The target, transcription activator effector binding protein, has the sequence: MEIELKDVRKKQVAYIFHVGSIEELSDLMGEVVGWVMSEGLQITGPPYGIYYSVPSETPPEQMKYEVGIPFIGEVKPEGKVKVKKIPDQTVLSVVHRGPYHEVGPTYAALMDHVMKEGYEVVGAPVEIYLNSPMEFPEIELMTEIQFPVVKKESC

The starting design is a 66-residue minibinder: GLTKEERAYRRVEAYGRRQIKAFADLPDDEYNEMIRRLRLGAYWVLPGKGAKLIDELVVELAPLRN

The two are predicted to dock like this:
Amino acid sequence: MEIELKDVRKKQVAYIFHVGSIEELSDLMGEVVGWVMSEGLQITGPPYGIYYSVPSETPPEQMKYEVGIPFIGEVKPEGKVKVKKIPDQTVLSVVHRGPYHEVGPTYAALMDHVMKEGYEVVGAPVEIYLNSPMEFPEIELMTEIQFPVVKKESC
Amino acid sequence: GLTKEERAYRRVEAYGRRQIKAFADLPDDEYNEMIRRLRLGAYWVLPGKGAKLIDELVVELAPLRN
């Protein structure tokens, strides 16, 4: 498992913030991407989720998260889909290969690396969905997990 | 009127057609990457059918690439 410190460039995203079950994620993602398509905007990268709640500490119907996709184009959203700019970030990143429900050890490895190398987590974890479960068996799914960090630089 | 699925299908088709035409002059590697991103987006809008629809449009619009 290759953990990498990297810079992620700023980007514009369309997104929906939601409080509710993770089971609603696919429908919400379809709404966001569908909106981007309806507005004629150019998709510039894979869809993502940002997870503001800890699953083991949160009733399923109270999970706070967003789903979104990066794009280029000018737009003035008037409904459920919102637009924001995500600034330049430094992240610890790893690609999880396998079923989504098996991400727990990957998150644990990232947290261990944060502690061992003296980083500080400064934002919610991000999951980047790099390929489609309709085209790939679960063992071949690729999900990039990113922890936004600042480096406690030693001299 | 149209069902939710029929509206999603029309949305993916119209967007896909526009995007593939816009990609027509890209070098092969860039074109293939843009198609991959398009198929991935189409999957989320129209699960089970969206990526196939993009593949059909790629075949239909292939003559535009030269």
């Amino acid at each position: 498992m290759e953990i990498e410190l990297k810079d992620v460039r700023k980007k514009q995203v369309a997104y929906i913030f939601h409080v509710g079950s993770i089971e609603e994620l696919s429908d919400l993602m379809g709404e966001v991407v569908g909106w981007v398509m309806s507005e004629g905007l150019q998709i510039t990268g894979p869809p993502y989720g940002i997870y503001y709640s800890v699953p083991s500490e949160t009733p399923p119907e109270q999970m706070k998260y967003e789903v979104g996709i990066p794009f280029i184009g000018e737009v003035k959203p008037e409904g459920k889909v919102k637009v924001k700019k995500i600034p330049d970030q430094t992240v610890l990143s790893v690609v999880h290969r396998g079923p989504y429900h098996e991400v727990g050890p990957t998150y644990a490895a990232l947290m261990d690396h944060v502690m061992k190398e003296g980083y500080e987590v400064v934002g919610a974890p991000v999951e980047i969905y790099l390929n489609s479960p309709m085209e790939f068996p679960e063992i071949e799914l690729m999900t990039e997990i990113q922890f936004p960090v600042v480096k406690k630089e030693s001299c | 009127g149209l069902t939710k699925e029929e509206r999603a299908y029309r949305r993916v088709e119209a967007y896909g057609r526009r995007q593939i035409k816009a990609f027509a002059d890209l070098p092969d590697d860039e074109y293939n990457e843009m198609i991959r991103r398009l198929r991935l987006g189409a999957y989320w809008v129209l699960p089970g059918k969206g990526a196939k629809l993009i593949d059909e449009l790629v075949v239909e619009l292939a003559p535009l690439r030269n």

The site comprises a target helix bearing M29, V33 and M37, the following loop from G40 to P47, and a second loop around L130 to E135. The binder meets it mainly through helices 1 and 2. All structures and binding outcomes here are computed, and none is measured. Each variant is made from and compared with the working design, the best design up to that point.

In the presence of Y43E, predicted binding appears greatly enhanced. On binder helix 2, tyrosine lies against target S132, P133 and M134. Glutamate gives up P133, while neighbouring binder W44 gains P133 and M134. Removing the ring may let this loop fit more closely. Y43E enters the working design.

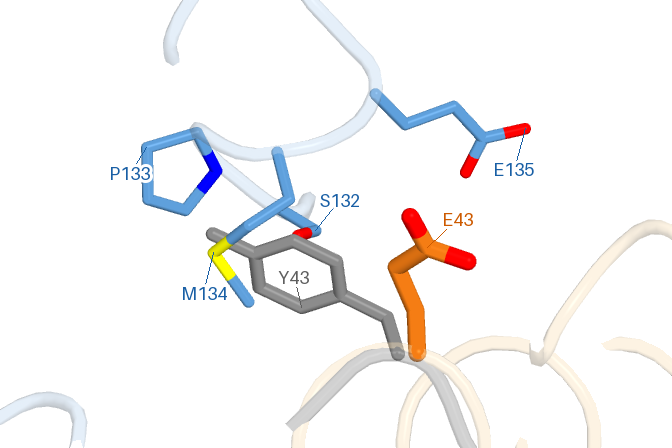
Y43E near target S132 to E135, with the old side chain gray, the new one orange and target residues blue. Throughout, dashed lines are the polar contacts of just the one model drawn; the description keeps to bonds found in a majority of the models.

G41A seems not to matter for predicted binding. Glycine on helix 2 only grazes target V33 and M37, and the added methyl also brushes I43 and I69, while binder Y15 loses its packing against target L41. Glycine stays.

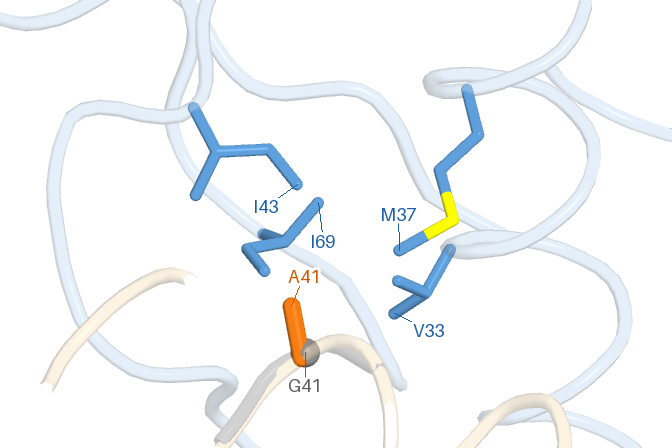
G41A with target V33, M37, I43 and I69.

L40I probably impairs binding, as modelled. Leucine on helix 2 bridges both target loops, touching P46, P47, N131 and S132, whereas isoleucine keeps only P47. Branching nearer the backbone apparently gives the side chain an unsuitable shape, and leucine is retained.

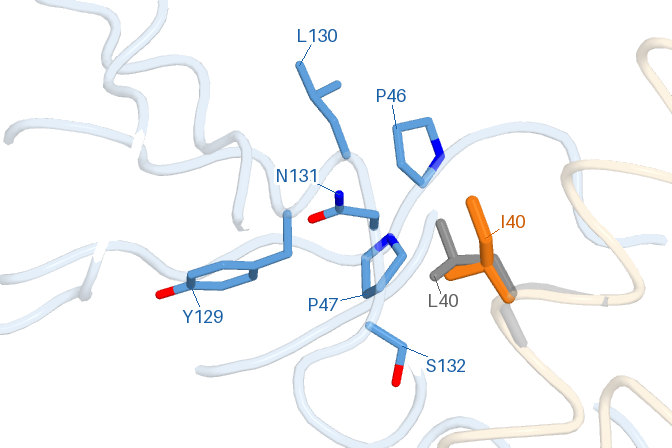
L40I with target P46, P47 and Y129 to S132.

In simulations of the complex, the G41M variant is predicted to bind far less favorably than the working design. Where glycine lies close to target V33 and M37, methionine leaves the binder without a reliable placement. There is presumably room for a methyl but not a long chain, and the mutation is dropped.

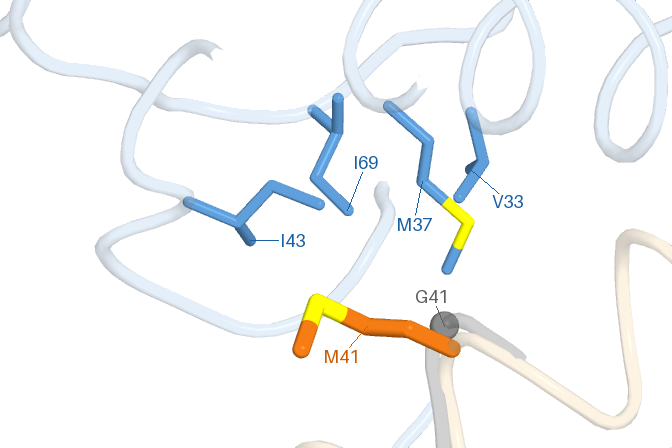
G41M with target V33, M37, I43 and I69.

The R18M variant is predicted to bind about as strongly as the working design. Arginine on helix 1 skims target M37 and G40. Methionine settles against G40, and binder E43 gains contact with target E135, without evident benefit. Arginine remains.

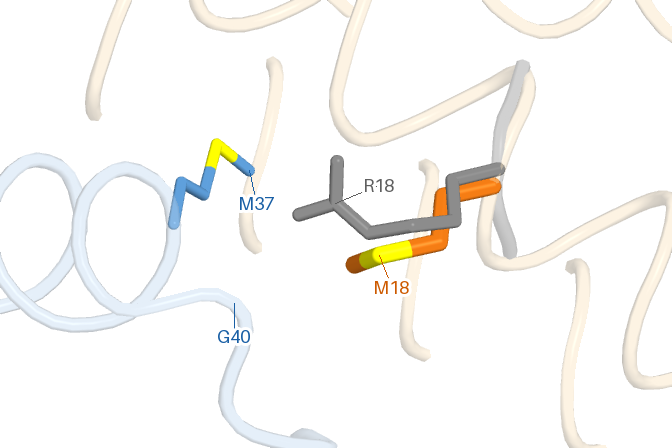
R18M with target M37 and G40.

With Y15D, predicted binding appears sharply diminished. Tyrosine on helix 1 rests against target M37, G40, L41 and I43 and hydrogen-bonds to the backbone of the last two. Aspartate yields no dependable pose, plausibly because a short, charged group replaces neither the ring's surface nor the hydroxyl's reach. Tyrosine is kept.

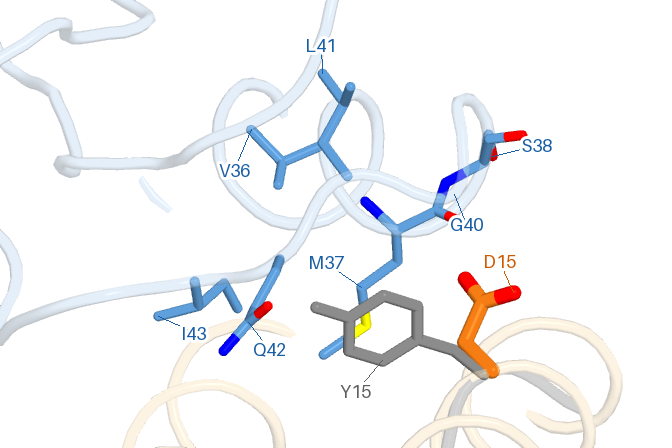
Y15D laid onto the earlier design's pose, with target M37, G40, L41 and I43.

R11L seems to help modelled binding. Arginine on helix 1 touches target G34 and M37 and hydrogen-bonds to S38. Leucine gives up that bond but packs against all three, suggesting that a compact hydrophobic group better suits this helical face. R11L is carried forward.

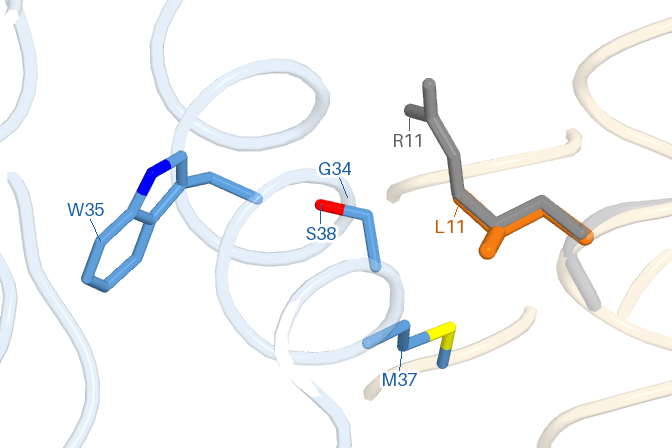
R11L with target G34, M37 and S38.

G41K is expected to impair binding severely. Glycine's light contact with target V33 and M37 gives way to a complex that cannot be modelled with confidence. As with methionine, crowding is a likely cause, perhaps compounded by a charge among nonpolar groups. Glycine again stays.

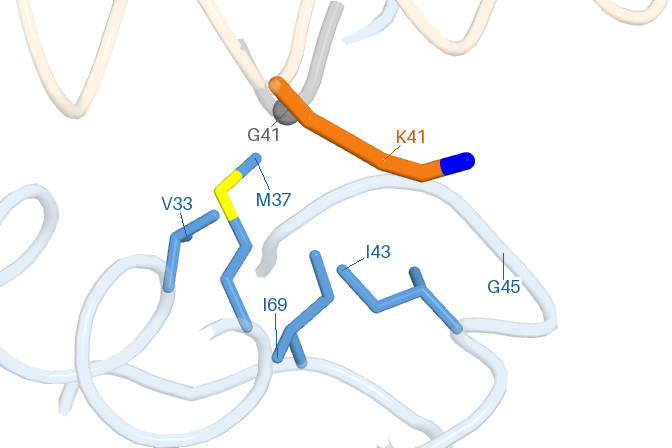
G41K with target V33, M37, I43, G45 and I69.

In simulations, the A51K variant is predicted to bind less favorably than the working design. Alanine on helix 3 scarcely reaches target E135. Lysine lies against it, but the salt bridge from binder R39 to E135 disappears. The new charge may displace a better-placed partner, and it is not adopted.

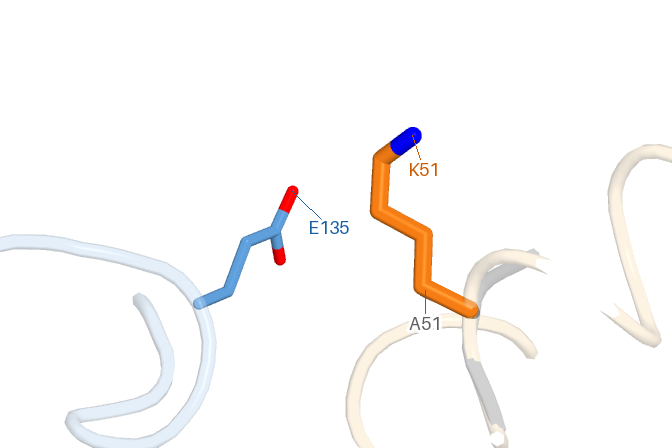
A51K with target E135.

The L11A variant is predicted to bind much less strongly. Alanine holds none of leucine's contacts with target G34, M37 and S38, and target M37 exchanges binder V45 for V12 as a neighbour. A methyl seems too short to cover this patch, so leucine remains.

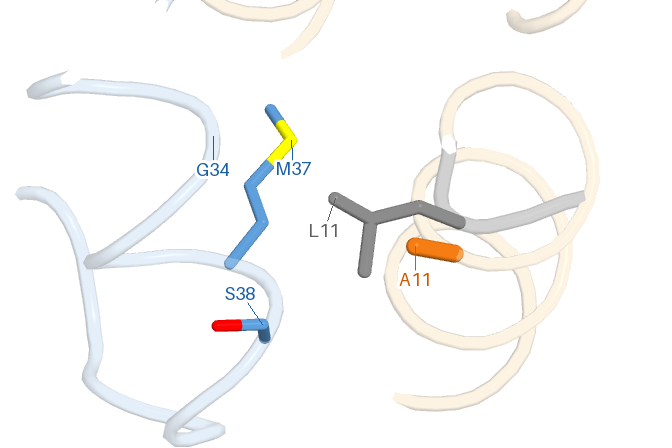
L11A with target G34, M37 and S38.

In the presence of A42G and E43Q, both on helix 2, predicted binding appears diminished. Position 42 grazes target M37 either way. Glutamine keeps target S132 and M134, adding contact with E135 and a hydrogen bond to the M134 backbone. These gains do not explain the decline. Glycine may destabilize the helix, or the lost charge may matter, but the effects cannot be separated. Neither mutation is kept.

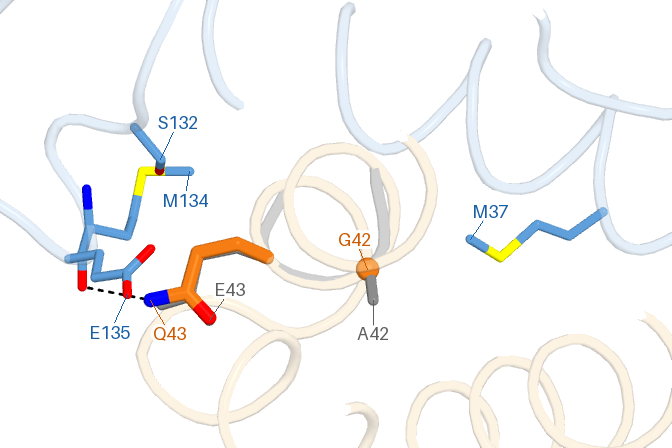
A42G and E43Q with target M37, S132, M134 and E135.

R18Q seems to have little bearing on modelled binding. A glancing contact with target M37 becomes an equally faint one with G40. As with methionine, the result suggests a peripheral position, and arginine stays.

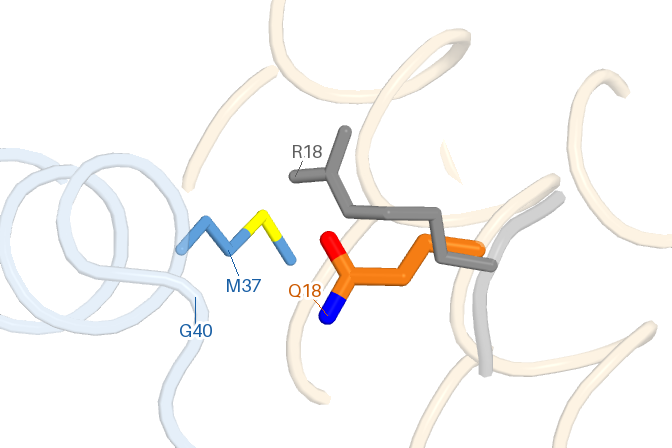
R18Q with target M37 and G40.

M34S and W44V together probably make no difference to computed binding. On helix 2, serine loses methionine's contact with target Q42. Tryptophan spans target L25, S26, M29, P47 and P133, whereas valine touches only M29 and V33. New contacts from binder L40 to target L130 and binder A51 to target E135 may compensate. The pair is not adopted.

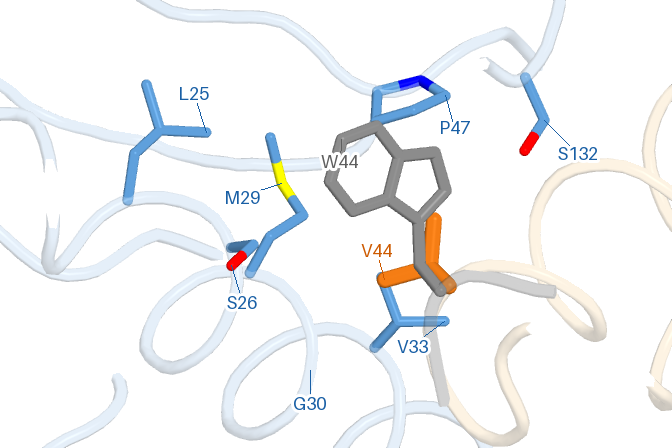
W44V with target L25, S26, M29, V33 and P47.

In simulations, the variant with M34Q and R37Y is predicted to bind more favorably than the working design. Glutamine replaces packing against target Q42 with a hydrogen bond. Tyrosine loses arginine's bond to the target T44 backbone but extends across T44, G45 and P46. Binder F23 also gains target Q42, and binder R36 bonds to the target L130 backbone. Both mutations are carried forward, though neither can be credited alone.

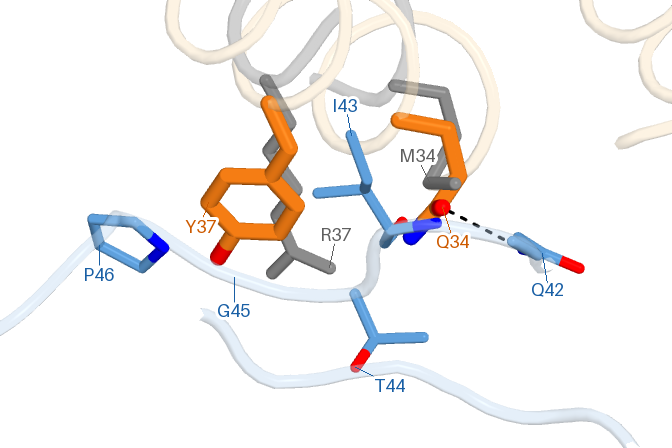
M34Q and R37Y with target Q42 to P46.

The W44Y variant is expected to bind about as strongly as the working design. Tyrosine preserves contact with target S26, M29, P47 and M134 while losing L25 and P133. The full tryptophan surface appears dispensable, consistent with the valine variant, but tryptophan stays.

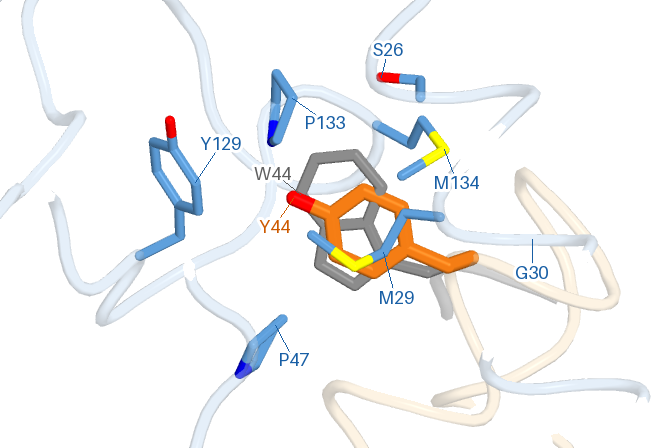
W44Y with target S26, M29, P47, P133 and M134.

With Y37A, predicted binding appears unaffected. Alanine keeps target G45 and loses T44 and P46. The ring thus seems to add little, and the earlier gain may owe more to binder Q34 or to removing arginine. The working design retains tyrosine.

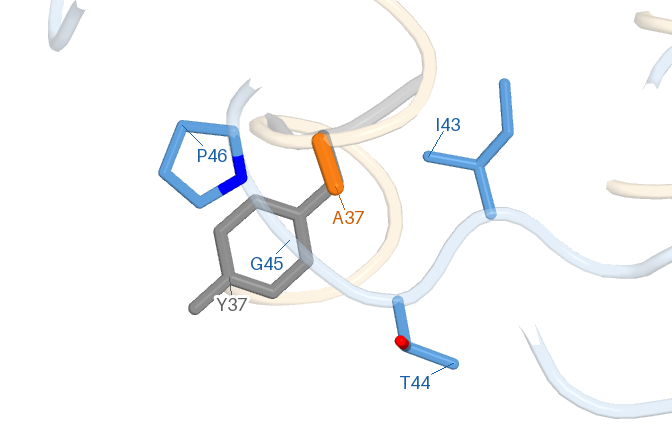
Y37A with target I43 to P46.

V45Y seems not to matter for computed binding. Valine on helix 2 meets target V33, G34 and M37, and tyrosine shifts to G30, V33 and G34. Binder W44 gains target Y129 as binder L11 loses target G34, changes that may roughly cancel. Valine remains.

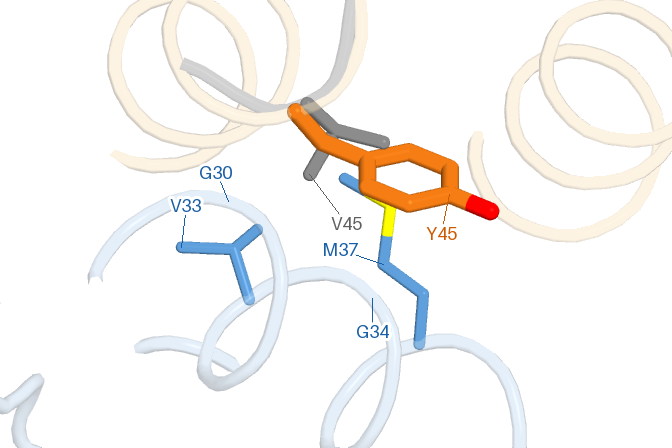
V45Y with target G30, V33, G34 and M37.

Y37N with E43R probably impairs binding greatly, as modelled. Asparagine bonds to the target T44 backbone and keeps G45 but loses P46. Arginine trades target M134 for F136 and forms a salt bridge with E135. Meanwhile, binder R39 loses its own bridge to E135, and binder R36 its bond to target L130. Competition for E135 would echo A51K, although neither mutation is isolated here. Both are discarded.

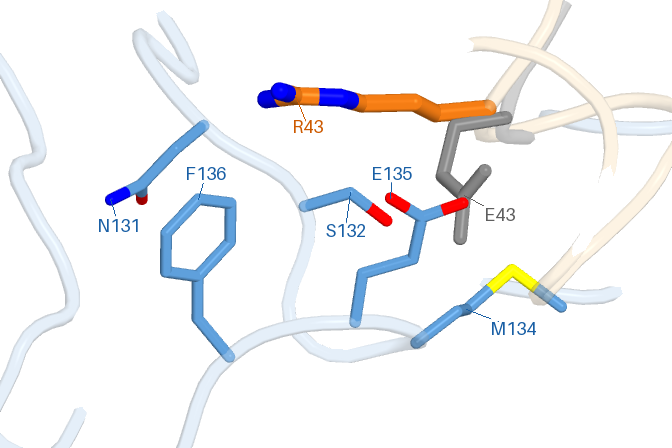
E43R with target S132, M134, E135 and F136.

The best design overall carries R11L, M34Q, R37Y and Y43E, and is predicted to bind far better than the start: GLTKEERAYRLVEAYGRRQIKAFADLPDDEYNEQIRYLRLGAEWVLPGKGAKLIDELVVELAPLRN

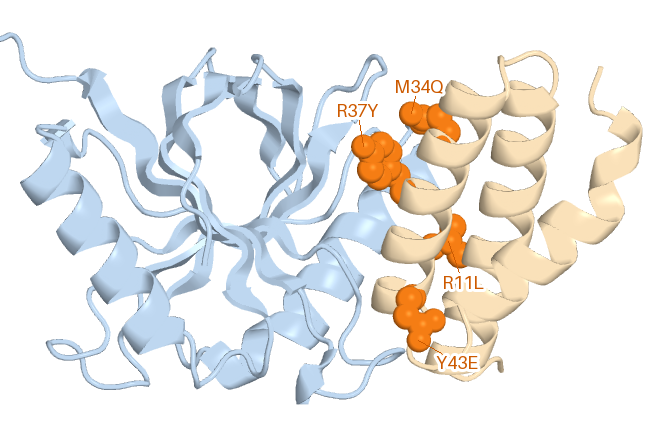
The final complex, with the target pale blue, the binder pale orange and side chains that differ from the start as orange spheres.

Against the target helix and the loop that follows it, the predictions favor a hydrophobic side chain of leucine's reach at binder position 11, and a tyrosine at 15 that both packs and bonds to backbone. Binder position 41 should stay as small as glycine or alanine. Between the target loops, leucine is preferred to isoleucine at binder position 40, and glutamine at 34 offers a plausible polar partner for target Q42.

At the second loop, the predictions favor glutamate over tyrosine at binder position 43, with binder R39 paired to target E135 and binder R36 bonded to the target L130 backbone. Additional positive charges that could disturb this arrangement are best avoided, as are long side chains at 41 and short ones at 11 or 15. Binder positions 18, 37, 44 and 45 accept some substitution, so extensive contact alone does not mark a residue as essential.